A binder for this Rieske domain-containing protein from Devosia has to settle on a surface made mostly of loops, where acidic side chains lie among prolines, cysteines and a tyrosine. The chemical problem is to cover the greasy parts without stranding charges away from water. All the structures and binding outcomes here are computed predictions, not measurements.

The target sequence: MGGLAAAGAFAGLGGTALAAAPDAMPPQVGDFLVSPAGSTPLTPDSIKLDSKPFEAVAMSPDGVVRNAEYENTVLLLRYDPATLPAETAAKSAEGVLGYTIICTHAGCPLSDTLKSKLLACDCHGSRFDPTKNGEVAHGPAVRKLPQLGLGIKDGQLVVAEAFDSRVGGDMMGEDDR

The starting design, a 67-residue minibinder: MSEETYRERFKRLIREHPEFAKGLKNNRLIRAYLPGGKIEEYSEEEMEKIYKSFKKALERWLEIKKQ

This is the structural model for those sequences.
Amino acid sequence: MGGLAAAGAFAGLGGTALAAAPDAMPPQVGDFLVSPAGSTPLTPDSIKLDSKPFEAVAMSPDGVVRNAEYENTVLLLRYDPATLPAETAAKSAEGVLGYTIICTHAGCPLSDTLKSKLLACDCHGSRFDPTKNGEVAHGPAVRKLPQLGLGIKDGQLVVAEAFDSRVGGDMMGEDDR
Amino acid sequence: MSEETYRERFKRLIREHPEFAKGLKNNRLIRAYLPGGKIEEYSEEEMEKIYKSFKKALERWLEIKKQ
């Protein structure tokens, strides 16, 4: 609610001045990945090889599950690292790759198309290749799917690099300035 | 029988699931149908695709929350 909340007090004086809640933040470097319904850190083996995307959210190292905003949802997919291009494997943790669920065209949520193995947006037909770091395979999207760099800490998936670009569609509403 | 259009179904989805919709606050399609937003003019064919995409996402979101 951008413009409606602009009146009144600034930081520390009212609701509009409050810092963003930790559970509404996007994934941060050092976060674990968890099911949105749980708080148990996922491991690479939690994500089945060549399977449909696993929907996850980040959890801070001190246990705050970042599930307040659907836009912060992460799709996890796993491939055999030997089958990935080197630059894609470098972003993976034992073949697990992490992408936003939000299409870069208009912001529709993505689905999985097992036949094509591309991440699909059914609103306008955009397709993204998860084995090529989220490269656009078919438009109308033009920006690659934002991607986390993943690592492993004590056998558990961890965010090693935050999303590499803004999460959201490039077609913002005209009345939301 | 008389059925809602896909545009009407999308509006009802947003109205009935405000937490899901607010979690998509930068989404043009959601914002267009929130209170104070301008309704975008999409064909019913396009609205069908948009509605079904968001409905599937909502169903997954609700199922996960039940766990």

Each variant is compared with the reference, the best design so far. Swapped residues always belong to the binder.

Would Leu24 to Lys, Leu29 to Ala and Ile50 to Val change predicted binding? Leu24 rests on the target's Tyr70 and Glu71, Leu29 grazes its Cys108, and Ile50 covers its Cys123. Yes, binding is predicted to be far weaker, with no reliable docking. Adding a charge and trimming two greasy side chains probably removes too much nonpolar contact.

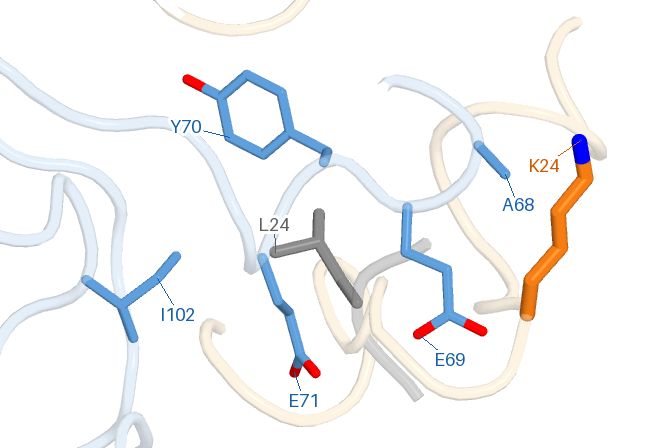
Leu24 to Lys, overlaid on the earlier pose near Tyr70 and Glu71, with the old side chain gray, the new one orange and target residues blue. Dashes in these pictures mark polar contacts in a single prediction; a bond that most other predictions lack is treated as absent in the text.

Where does a variant with Asn27 to Leu and Arg60 to His stand? Asn27 hydrogen-bonds to the target's Gly107 backbone, while Arg60 pairs with its Glu55 and bonds to its Leu110 backbone. The prediction puts it far behind the reference. Leu27 touches the target's Ile102 and Gly107, and His60 still hydrogen-bonds to Glu55, but losing the salt bridge and both backbone bonds may outweigh that.

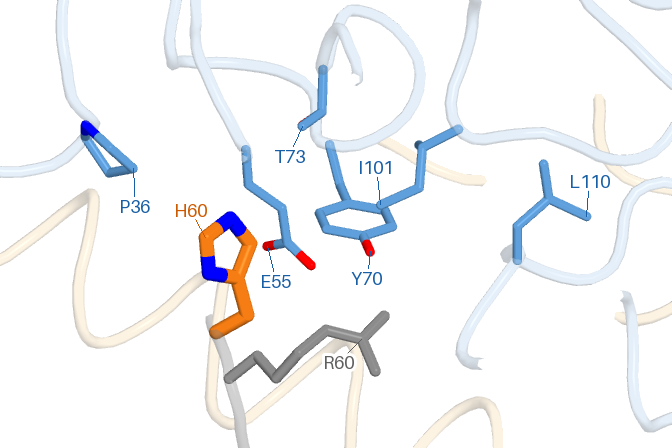
Arg60 to His, near the target's Pro36, Glu55 and Tyr70.

Do Leu24 to Phe and Ile64 to Arg weaken or strengthen the grip? Leu24 lies on the target's Tyr70 and Glu71, and Ile64 on its Pro36 and Glu55. They strengthen the predicted grip, and this becomes the reference. In a shifted pose, Phe24 meets the target's Tyr70 and Ile102. Arg64 lies along its Pro36 and Tyr70, forms a salt bridge with Glu55 and hydrogen-bonds to Thr73. Either could help: the ring suits a greasy patch, and arginine answers a charge that isoleucine cannot.

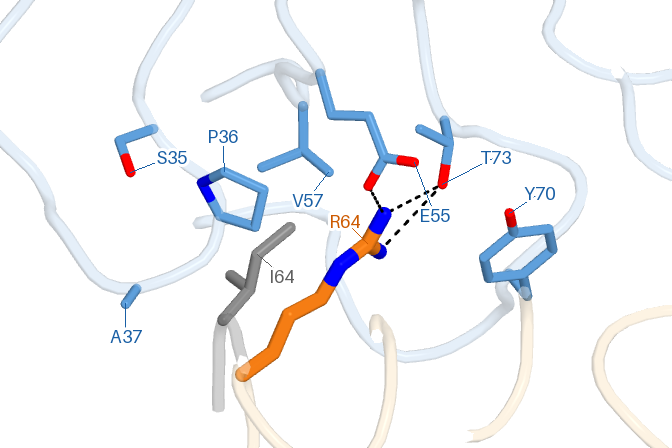
Ile64 to Arg, among the target's Pro36, Glu55, Tyr70 and Thr73.

Is binding tighter, looser or the same with Lys22 to Glu and Phe54 to Met? Lys22 brushes the target's Glu69, and Phe54 covers its Cys108 and Pro109. Looser, by prediction. Met54 keeps only Pro109, and Glu22 puts acid near acid, so poorer coverage and repulsion are both plausible causes.

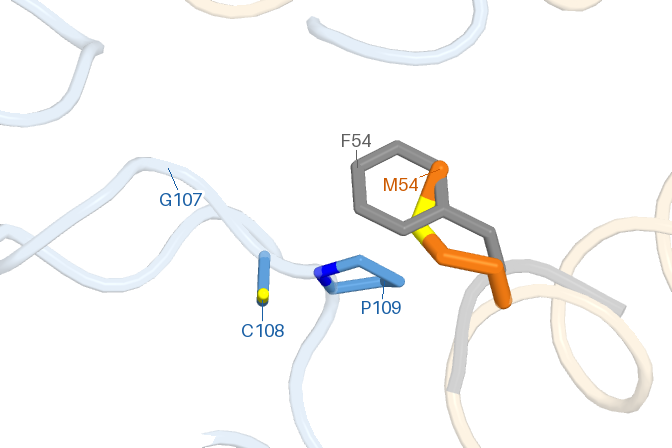
Phe54 to Met, beside the target's Cys108 and Pro109.

What is the effect of Asn27 to Thr, Leu34 to Arg and Tyr42 to Phe? Of these, only Asn27 has a steady contact, its bond to the target's Gly107. The predicted effect is very unfavourable. The binder shifts, Phe42 meets the target's His124, and Thr27 merely skims its Asp175 and Asp176. Hydrogen bonds to the target's Gly107 and Glu71 disappear, and the new contacts apparently fail to compensate.

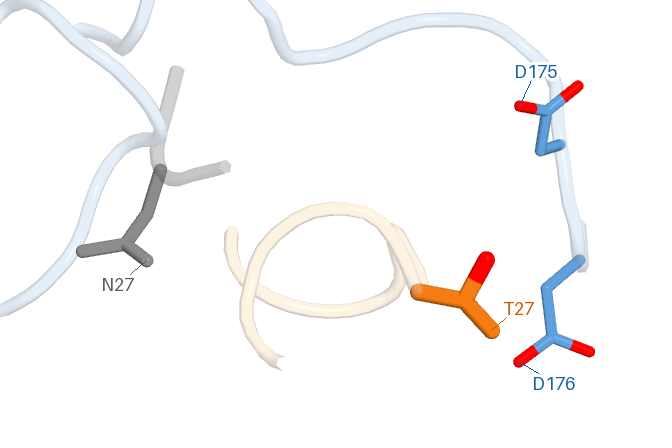
Asn27 to Thr near the target's Asp175 and Asp176, with the old binder overlaid on the new pose.

Could Arg28 to Asn, Phe54 to Val and Trp61 to Tyr give a tighter hold? The old residues touch the target's Gly173, its Cys108 and Pro109, and its Tyr70, respectively. No, the modelled hold is looser. Asn28 bonds to the target's Met171 backbone and Tyr61 stays on Tyr70, but Val54 loses Cys108. Smaller side chains may cover this surface less well.

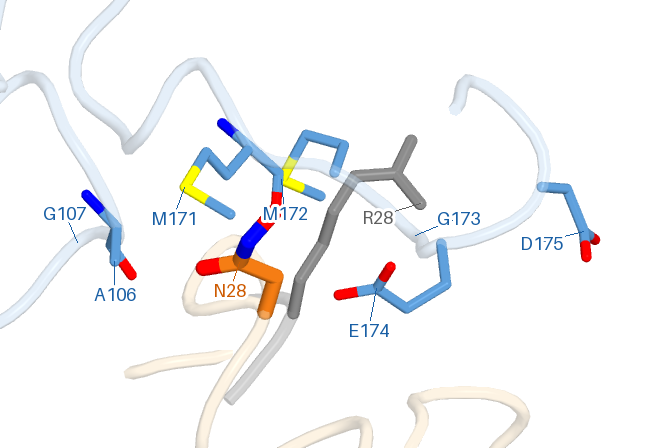
Arg28 to Asn, near the target's Ala106 and Met171.

Would Asn27 to Thr with Ala32 to Leu make a difference? Asn27 bonds to the target's Gly107, while Ala32 has no lasting contact. No, predicted binding is essentially unchanged, and the reference stays. Thr27 nestles against the target's Ile102, Gly107 and Gly168, and the binder's Asn26 gains hydrogen bonds to the target's Glu71. These may offset the lost bonds to the target's Gly107 and His124, so Asn27 is not always essential.

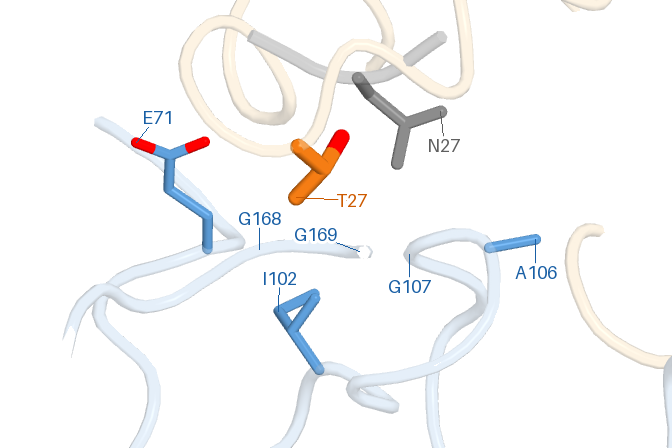
Asn27 to Thr, beside the target's Ile102, Gly107 and Gly168.

Where do Ala32 to Leu, Leu34 to Arg and Arg60 to Ser leave the design? Only Arg60 steadily touches the target, pairing with Glu55, bonding to Tyr70 and leaning on Asp112. Ahead in predicted binding, so all three are carried forward. Ser60 hydrogen-bonds to the target's Glu55, and the binder's Lys56 gains a salt bridge to the target's Asp112. With Arg64 already serving Glu55, a small residue may relieve crowding among positive charges. Leu32 and Arg34 remain clear of the target, though they could contribute indirectly.

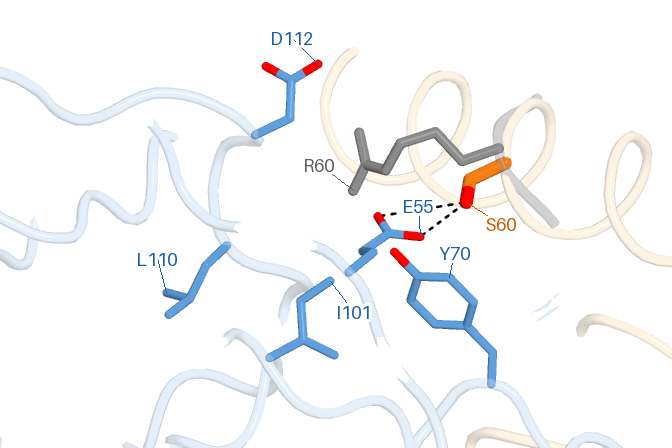
Arg60 to Ser, near the target's Glu55, Tyr70 and Asp112.

Do Arg31 to Val and Arg64 to Pro strengthen or weaken the grip? Arg31 grazes the target's Asp175, whereas Arg64 engages its Pro36, Glu55, Tyr70 and Thr73. They greatly weaken the predicted grip, leaving no convincing pose. Proline cannot replace arginine's salt bridge and tends to disrupt helices, making it the likelier cause.

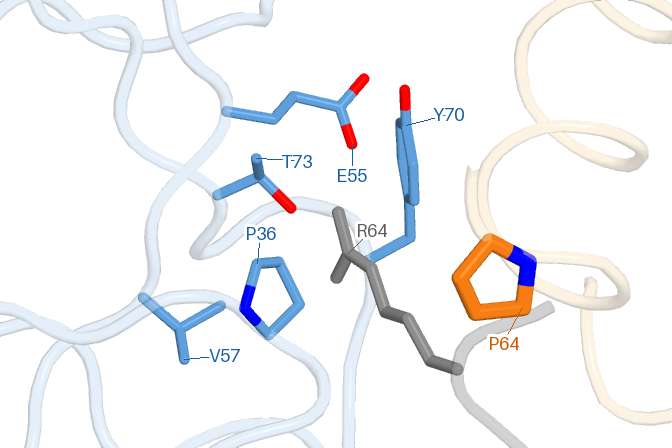
Arg64 to Pro, overlaid on the earlier pose near the target's Glu55 and Thr73.

What is the verdict on Gly23 to Arg, Asn27 to Trp and Phe54 to Gln? Gly23 skirts the target's Glu69 to Glu71, Asn27 bonds to its Gly107, and Phe54 covers its Cys108 and Pro109. Much looser, as modelled. The binder docks differently, with Arg23 at the target's Asp122, Trp27 on its Cys108, Pro109 and Cys123, and Gln54 bonded to its Ala106 backbone. The added bulk may not fit the former arrangement.

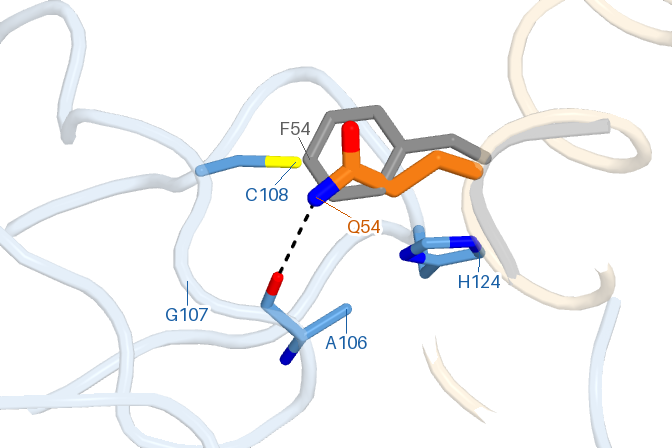
Phe54 to Gln near the target's Ala106 and Cys108, with the old binder overlaid on the new pose.

How do Lys38 to Arg and Gln67 to Leu affect binding? Lys38 forms a salt bridge with the target's Asp176, and Gln67 touches its Ala37. Very unfavourably, the prediction says. Leu67 keeps that contact, while Arg38 only brushes the target's Asp175. The lost bridge may matter, but the contacts hardly explain so large a drop.

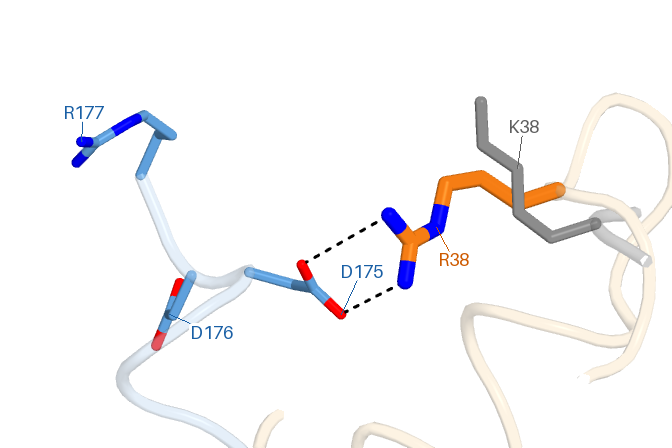
Lys38 to Arg, near the target's Asp175 and Asp176.

Could Arg28 to Ser, Phe54 to Val and Arg64 to Met tighten the hold? Arg28 rests on the target's Met172, Phe54 on its Cys108 and Pro109, and Arg64 pairs with its Glu55. No, the predicted hold is far looser, and no dependable complex emerges. Giving up nonpolar coverage and a salt bridge together probably undermines several anchors.

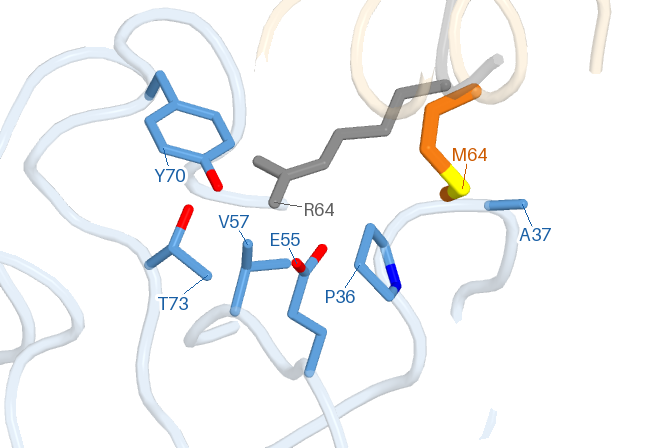
Arg64 to Met, overlaid on the earlier pose near the target's Pro36, Glu55 and Tyr70.

Would Gly23 to His and Ser60 to Arg alter binding? Gly23 lies lightly against the target's Glu69 to Glu71, and Ser60 bonds to its Glu55. Yes, predicted binding is far weaker, without a trustworthy pose. Earlier references docked with Arg60, so suspicion falls more on histidine crowding the space beside glycine, though neither swap is tested alone.

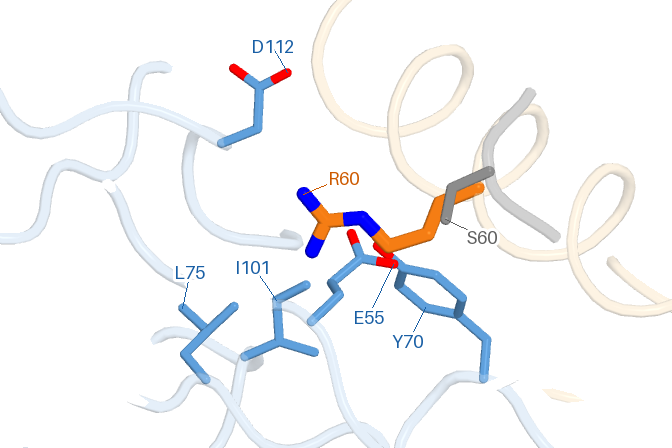
Ser60 to Arg, overlaid on the earlier pose near the target's Glu55 and Asp112.

Where does a variant with Phe24 to Leu, Leu32 to Ala and Ser53 to Ala rank? Phe24 sits on the target's Tyr70 and Ile102, Leu32 makes no steady contact, and Ser53 skims its Pro109, Asp122 and Cys123. Far behind the reference in predicted binding. The pose shifts, Leu24 only grazes the target's Ala106, and the links to its Glu69 and Gly107 break. The ring may be what seats this binder loop.

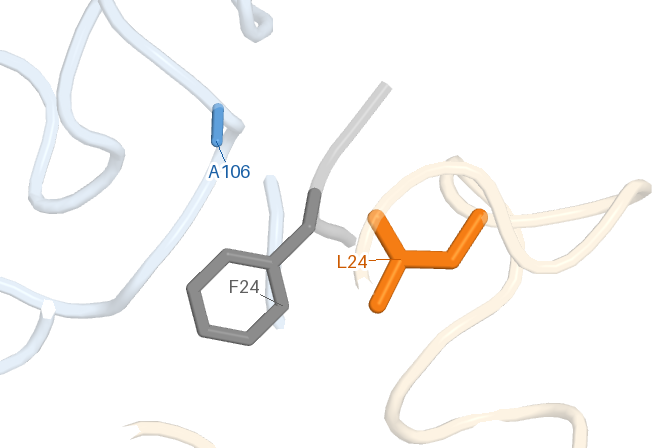
Phe24 to Leu near the target's Ala106, with the old binder overlaid on the new pose.

Is the grip stronger or weaker with Asn27 to His and Arg34 to Leu? Asn27 bonds to the target's Gly107, while Arg34 has no regular partner. It is predicted to be weaker. His27 scarcely reaches the target's Met172, and Leu34 makes no steady contact either. Losing the backbone bond with nothing in return is a plausible reason.

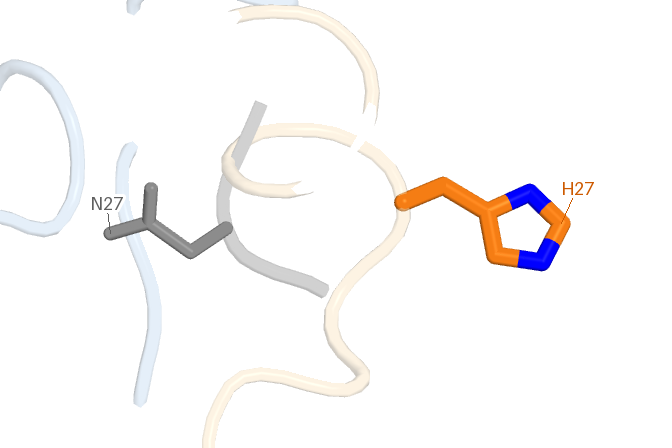
Asn27 to His, with the old binder overlaid on the new pose and no target residue close enough to draw.

Do Gly23 to Arg, Lys49 to Ile and Ser60 to Lys make binding tighter, looser or the same? Gly23 borders the target's Glu69 to Glu71, Lys49 lies on its Cys123, and Ser60 bonds to its Glu55. Much looser, by prediction. Arg23 pairs with the target's Glu71, Lys60 pairs with its Glu55 and Asp112, and Ile49 touches its Asp122. But the binder shifts, Lys25 leaves the target's Glu69, and Asn27 leaves its Gly107. New salt bridges apparently cannot repay that displacement.

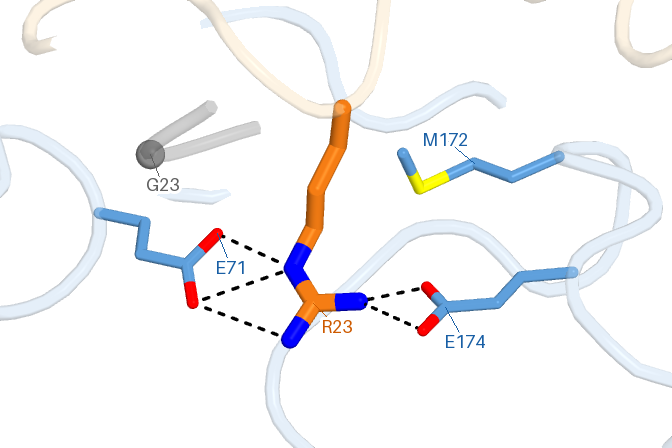
Gly23 to Arg near the target's Glu71 and Met172, with the old binder overlaid on the new pose.

The best design overall carries Phe24, Leu32, Arg34, Ser60 and Arg64. It is predicted to bind far better than the start, with a confidently modelled interface.

Its sequence: MSEETYRERFKRLIREHPEFAKGFKNNRLIRLYRPGGKIEEYSEEEMEKIYKSFKKALESWLERKKQ

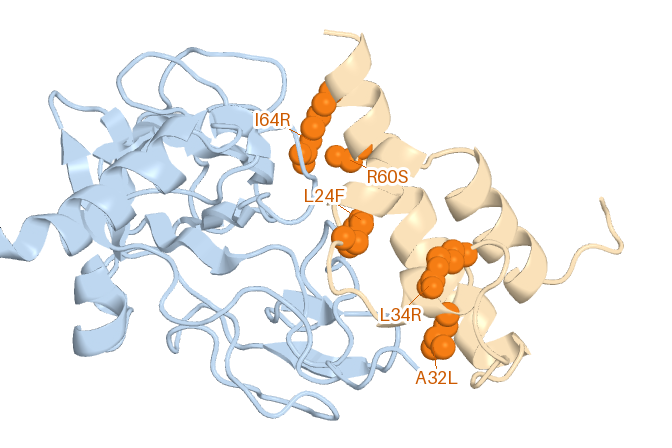
The final complex, with the target pale blue, the binder pale orange and side chains that differ from the start as orange spheres.

The predictions favor aromatic cover for this target's nonpolar patches: binder Phe24 on Tyr70 and Ile102, Phe20 and Trp61 on Tyr70, and Phe54 on Cys108 and Pro109, with aliphatic Ile50 on Cys123. Around these they favor well-placed positive charges, with binder Arg64 at the target's Glu55, Lys25 at Glu69, Lys56 at Asp112 and Lys38 at Asp176. Small polar residues suit binder positions 60 and 27, where serine bonds to the target's Glu55 and asparagine to its Gly107 backbone.

Because the swaps come in groups, each residue's share remains an inference. Still, the predictions argue against bulk at binder positions 23 and 27, against giving up the rings at 24 and 54 or the arginine at 64, and against extra salt bridges that come at the cost of the pose.